# Side-chain swaps in a minibinder against WSCI

The target was the subtilisin-chymotrypsin inhibitor WSCI from Triticinae.

Target sequence: MSSVVKKPLGGNTDTGDHHNQKTEWPELVGKSVEEAKKVILQDKSEAQIVVLPVGTIVTMEYRIDRVRLFVDSLDKIAQVPRVG

Starting binder sequence: NHLSYRERIIRRLRRFIRIARRQLERARGDERVRRVFRRIIRGLREELRETEESEEDEEPDGFEIPLSKEEARLLKEFLRRHPSEEFSRHFFIQ

A model of the two together, with the target as the first chain:
Amino acid sequence: MSSVVKKPLGGNTDTGDHHNQKTEWPELVGKSVEEAKKVILQDKSEAQIVVLPVGTIVTMEYRIDRVRLFVDSLDKIAQVPRVG
Amino acid sequence: NHLSYRERIIRRLRRFIRIARRQLERARGDERVRRVFRRIIRGLREELRETEESEEDEEPDGFEIPLSKEEARLLKEFLRRHPSEEFSRHFFIQ
């Protein structure tokens, strides 16, 4: 079991490479808010994280520093988090 | 013509309210969907009041109006049956 370690996007790849500009985190679907925040901030230290219930209607202003987390009734990530 | 963040946001909110009110007209005969659009309009009006009353001139993070699961389902089904490019350009629902 010790050989199976889940790591954020690409685990053993470069981290903090700003030029790659990761903009979505499909691996976080089903994770808790706290775990998702940790991963996102490791990948994007300037991220402004907003937690919203699924079904929230939002306006389409794009923010390069924002990542919205849409959560279900169990506070698990229900949609792929994306920058915007 | 020089507009502050506050003035630009007020103009956008007024436009969003007009767009949502046009959806009320399209939803004549469906009182459940009309209530959802009224909830959205109320949320936008609250944001407008807060912006007009604020002394800060800073860009907000955008506007979010929570809907219940049923309200969201009603809205998505209505928009599937009655697509609106204008509404979809400015509003997104998961």

Every structure and effect described here came from computational prediction, and none was confirmed by experiment.

## Trial 1: G62→L

The swap G62→L was predicted to be harmful. In a binder loop, glycine had only grazed the target's T59, E61 and R66, and with leucine there was no reliable placement of the binder. Glycine takes little room and allows unusual backbone angles, so the loop may have needed either property.

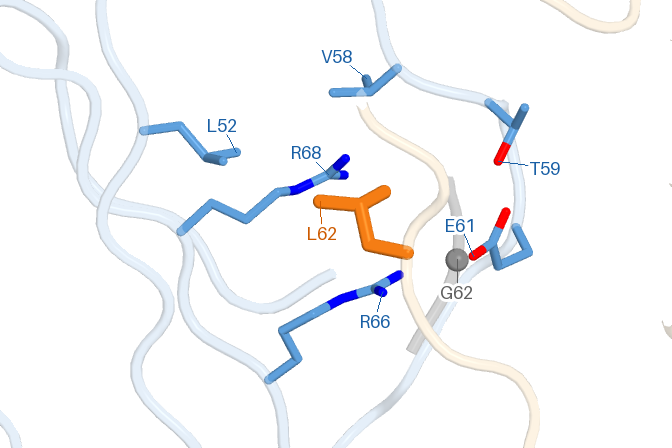
G62→L, with the old residue in gray, the new one in orange, and target residues including T59, E61 and R66 in blue. Each close-up shows one of several predicted models, with close polar atoms joined by dashes; only those that persist from model to model count as bonds in the text.

## Trial 2: F91→N

For F91→N, the predicted effect was negative. Phenylalanine, on the binder's second strand, had rested against the target's I57 and T59, whereas asparagine left the complex uncertain. A small polar amide was probably a poor substitute for a ring covering nonpolar surface.

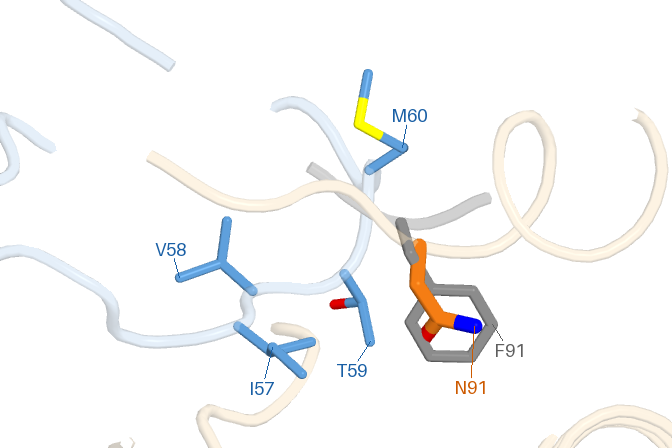
F91→N beside target residues I57, V58, T59 and M60.

## Trial 3: R12→M

R12→M, in the binder's first helix, was predicted to be harmful. Arginine had lain against the target's E61 and formed a salt bridge with it. Methionine kept a long, flexible chain but gave up the charge, a possible reason for the decline, although its own contacts could not be read with confidence.

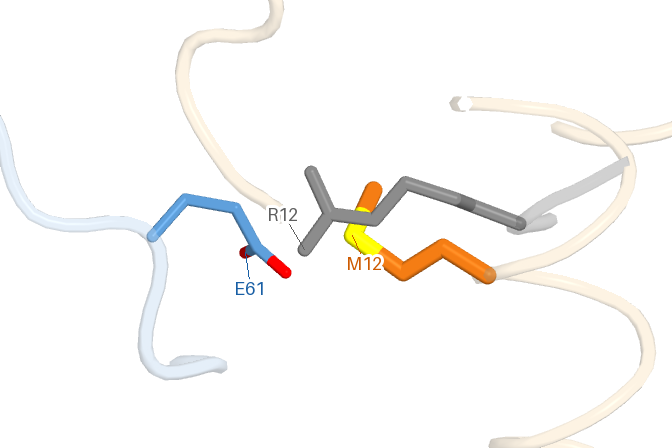
R12→M near the target's E61.

## Trial 4: R12→L

At the same position, R12→L had a negative predicted effect. Leucine could not replace the salt bridge to the target's E61, and no dependable arrangement emerged. Together, the two uncharged replacements suggested a preference for a positive side chain here. The starting sequence remained the best design so far.

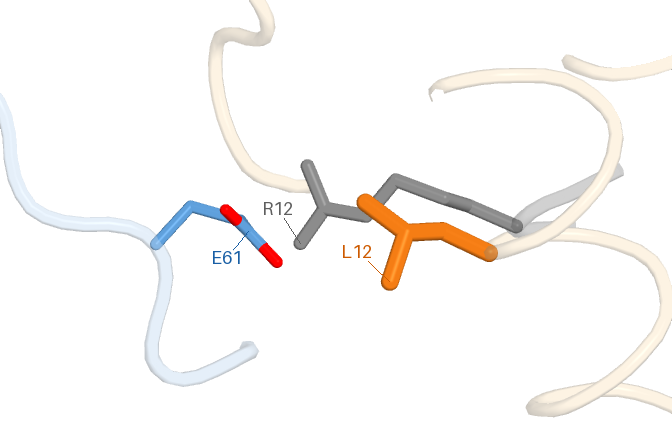
R12→L with target residue E61.

## Trial 5: I9→W

I9→W was predicted to be helpful, and it was carried forward. Isoleucine, in the binder's first helix, had made no lasting contact with the target. The larger tryptophan reached the target's E61, plausibly laying its ring along the nonpolar part of that side chain.

The interface also shifted farther away. Binder E59 gained a backbone hydrogen bond to target R63, and binder P66 met target P53, while binder I65 and F87 lost their packing against target I57. The benefit may therefore have involved more than the new ring's own contact.

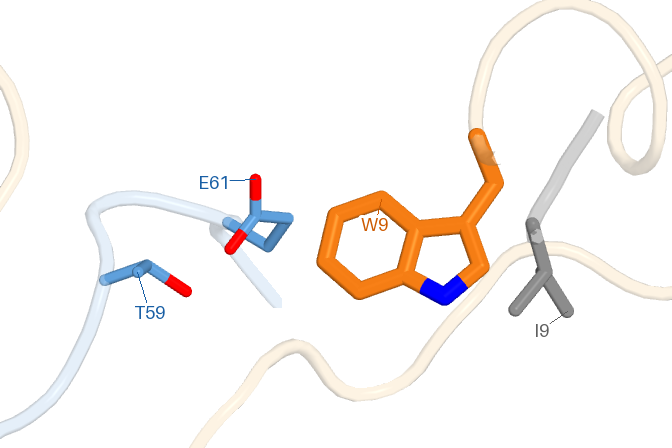
I9→W alongside the target's T59 and E61.

## Trial 6: W9→Y

W9→Y was predicted to be harmless, with about the same result as the best design so far. Tyrosine leaned on the target's E61 as tryptophan had, suggesting that either aromatic ring could span the gap. With no clear gain, W9 stayed.

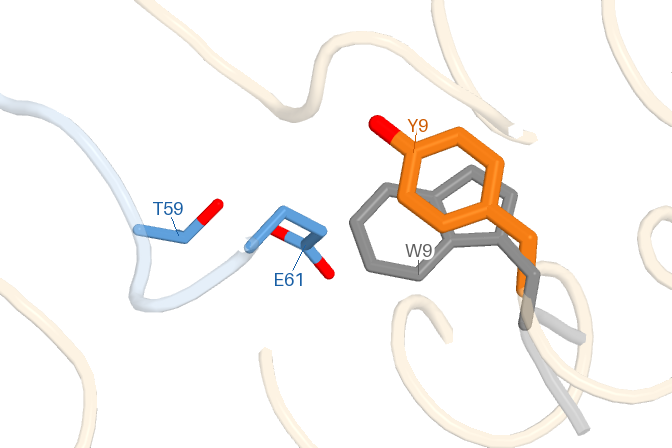
W9→Y alongside the target's T59 and E61.

## Trial 7: L67→S

The predicted effect of L67→S was strongly negative. On the binder's first strand, leucine had packed against the target's I57; serine instead made a hydrogen bond to the backbone of target G55. Polar contacts were reshuffled elsewhere, including the loss of the salt bridge from binder D61 to target R63. The new hydrogen bond apparently could not make up for the missing hydrophobic cover.

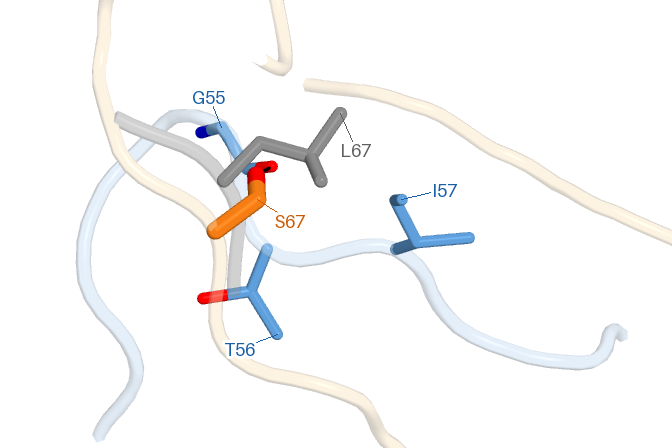
L67→S next to target residues G55, T56 and I57.

## Trial 8: P66→N

P66→N was predicted to be very harmful. Proline, also in the binder's first strand, had sat against the target's P53, and the asparagine variant could not be positioned reliably. Proline supplies a nonpolar ring and restricts the backbone, and losing either could have mattered.

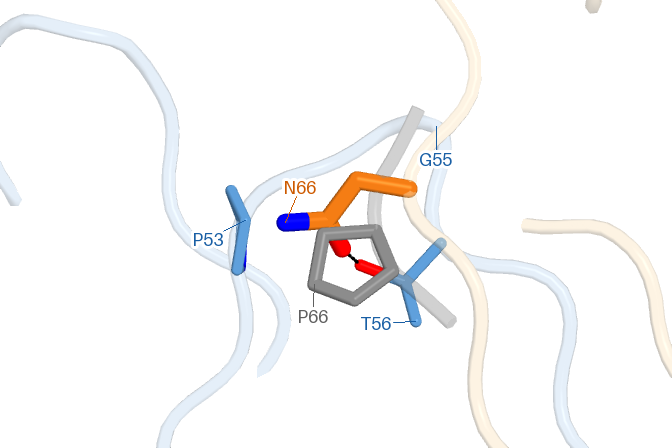
P66→N with the target's P53, G55 and T56.

## Trial 9: F63→Y

In the binder loop, F63→Y had a negative predicted effect. Both rings touched the target's T59, and the backbone hydrogen bonds to it survived. Around the target's I57, however, binder I40 and L75 dropped away while I65 and F87 moved in. The added hydroxyl may have been awkward to accommodate, but these mixed changes gave no clear explanation.

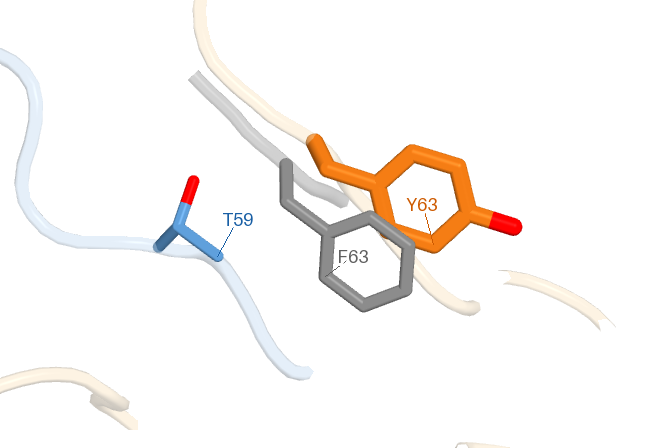
F63→Y beside target residue T59.

## Trial 10: I65→L

The predicted effect of I65→L was positive, and it joined W9 in the best design so far. Isoleucine, on the binder's first strand, had been holding the target's I57 only through a hydrogen bond between backbones. Leucine kept that bond and added packing against the same residue. Binder F87 also regained contact with target I57, though binder L75 lost it.

These two side chains have the same atoms but branch at different points. Moving the branch away from the backbone probably gave a better fit around the target's isoleucine.

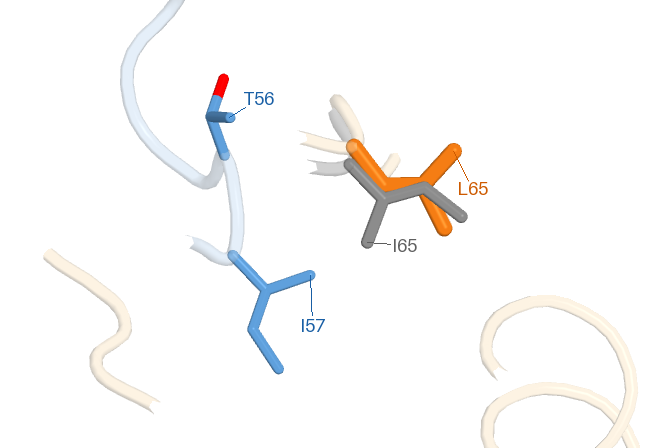
I65→L next to the target's T56 and I57.

## Trial 11: H90→S

H90→S, in the binder's fourth helix, was predicted to be harmless and was not kept. Histidine and serine made the same backbone hydrogen bond with the target's M60, which may explain why the side chain mattered little. The salt bridge from binder R12 to target E61 disappeared without a net penalty, so it did not seem indispensable in this design.

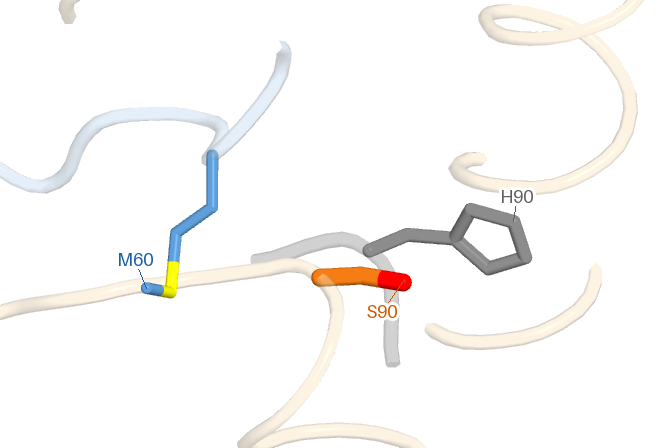
H90→S near target residue M60.

## Trial 12: F91→K

F91→K was predicted to be severely harmful. The ring's contacts with the target's I57 and T59 vanished, and lysine merely brushed target V58. Binder F87 also came away from target I57. As with asparagine earlier, a polar replacement seemed unable to do the work of a broad hydrophobic ring.

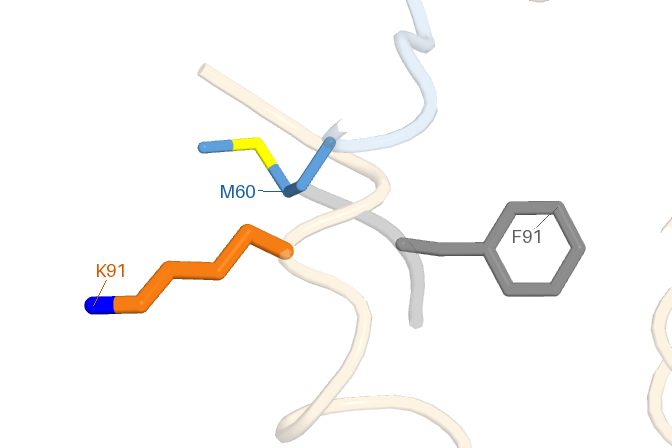
F91→K near the target's M60, with the old binder laid onto the new pose.

## Trial 13: R89→K

For R89→K, the predicted effect was neutral, and arginine stayed. Both residues, in the binder's fourth helix, made only glancing contact with the target's M60. Exchanging one positive side chain for another at the fringe of the interface presumably disturbed little.

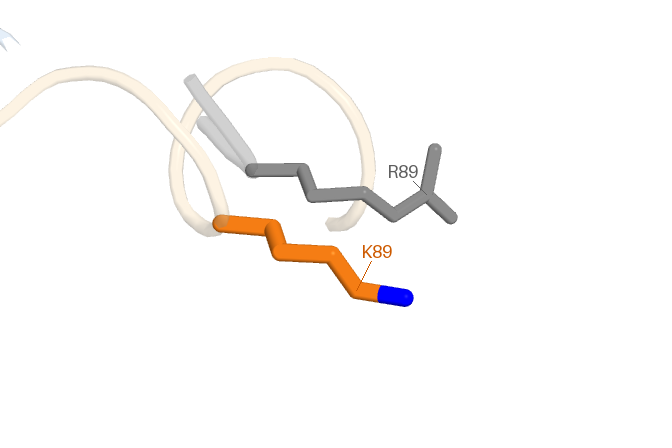
R89→K, with no target residue close enough to be drawn.

## Trial 14: F63→N

F63→N had a large negative predicted effect. Asparagine retained the loop's backbone hydrogen bonds and its contact with the target's T59, so the local contacts did not explain the drop. Binder R12 lost its salt bridge to target E61, but that had been tolerated with H90→S. Since tyrosine also fared worse, the position may have favored a wholly nonpolar ring.

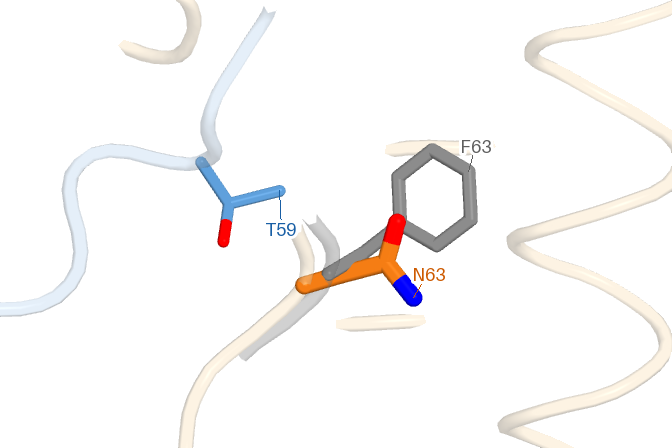
F63→N beside target residue T59.

## Trial 15: E64→L

E64→L was predicted to be very harmful. From the binder's first strand, glutamate had touched the target's L52, V58 and R68 and formed salt bridges with its R66 and R68. Leucine kept only the contacts with target L52 and V58. Placing a purely hydrophobic group near two arginines may have been costly.

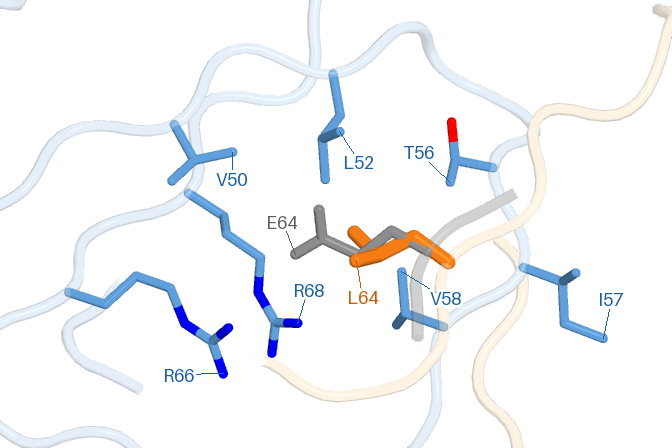
E64→L among target residues including L52, V58, R66 and R68.

## Trial 16: E64→K

The charge reversal E64→K was predicted to be harmless, though it was not carried forward. Lysine lost both salt bridges and touched only the target's L52. Lost salt bridges alone therefore could not account for the leucine result. Glutamate and lysine both have a flexible stem and a water-friendly tip, which may have been what this position needed.

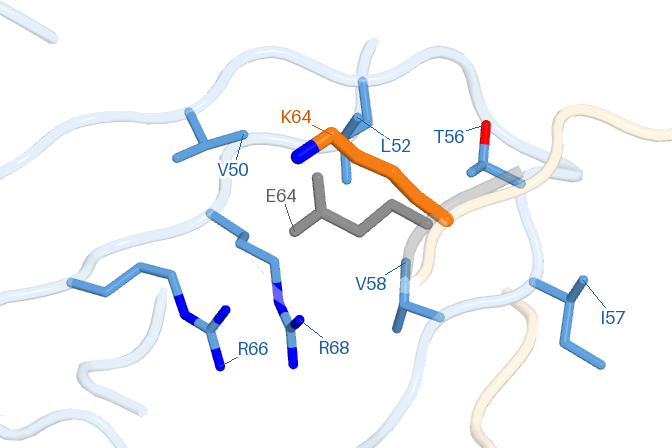
E64→K among target residues including L52, V58, R66 and R68.

## Trial 17: F92→R

F92→R was predicted to be helpful and was kept. On the binder's second strand, arginine preserved the backbone hydrogen bond with the target's V58, while its packing moved from that valine to target M60. Binder Q94 left target Q79, settled against target V58 and gained a backbone hydrogen bond with target T56. The slimmer, flexible side chain may have allowed the strands to pair more fully.

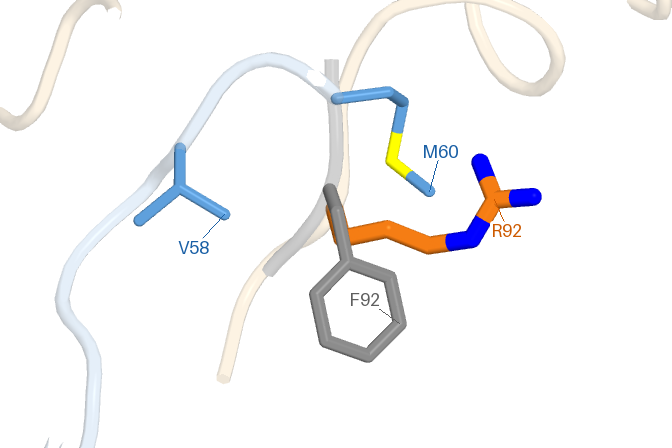
F92→R with the target's V58 and M60.

## I9→W + I65→L + F92→R

The best design overall combined these swaps and was predicted to be far better than the start, with a confidently modelled interface.

Final binder sequence: NHLSYRERWIRRLRRFIRIARRQLERARGDERVRRVFRRIIRGLREELRETEESEEDEEPDGFELPLSKEEARLLKEFLRRHPSEEFSRHFRIQ

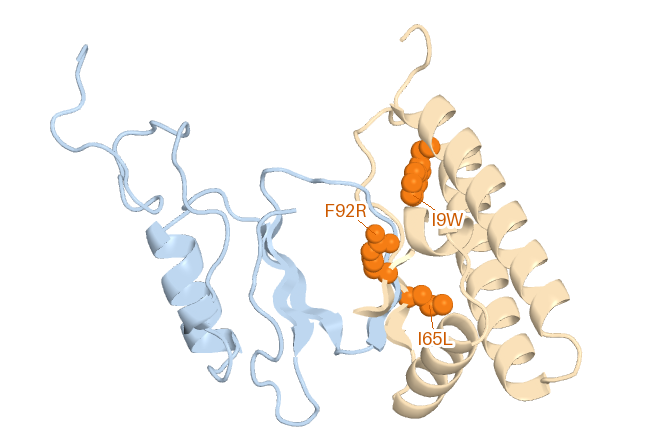
The whole final complex, with the target in pale blue, the binder in pale orange, and the side chains from I9→W + I65→L + F92→R as orange spheres.

The predictions favored a binder that paired its backbone with the target's G55 to T59 stretch, through binder positions 63, 65, 67, 92 and 94, and surrounded the target's I57 with hydrophobic side chains, including L65, L67 and F91. They also favored binder F63 against target T59, binder P66 against target P53, and binder R92 along target M60. Facing the target's E61, the preferred binder residues were an aromatic ring at 9 and arginine at 12. Binder position 64 accepted either glutamate or lysine, while 89 and 90 tolerated the swaps tried.

The binder changes to avoid, by these predictions, were polar replacements at 63, 66, 67 and 91, leucine at 62 or 64, and methionine or leucine at 12.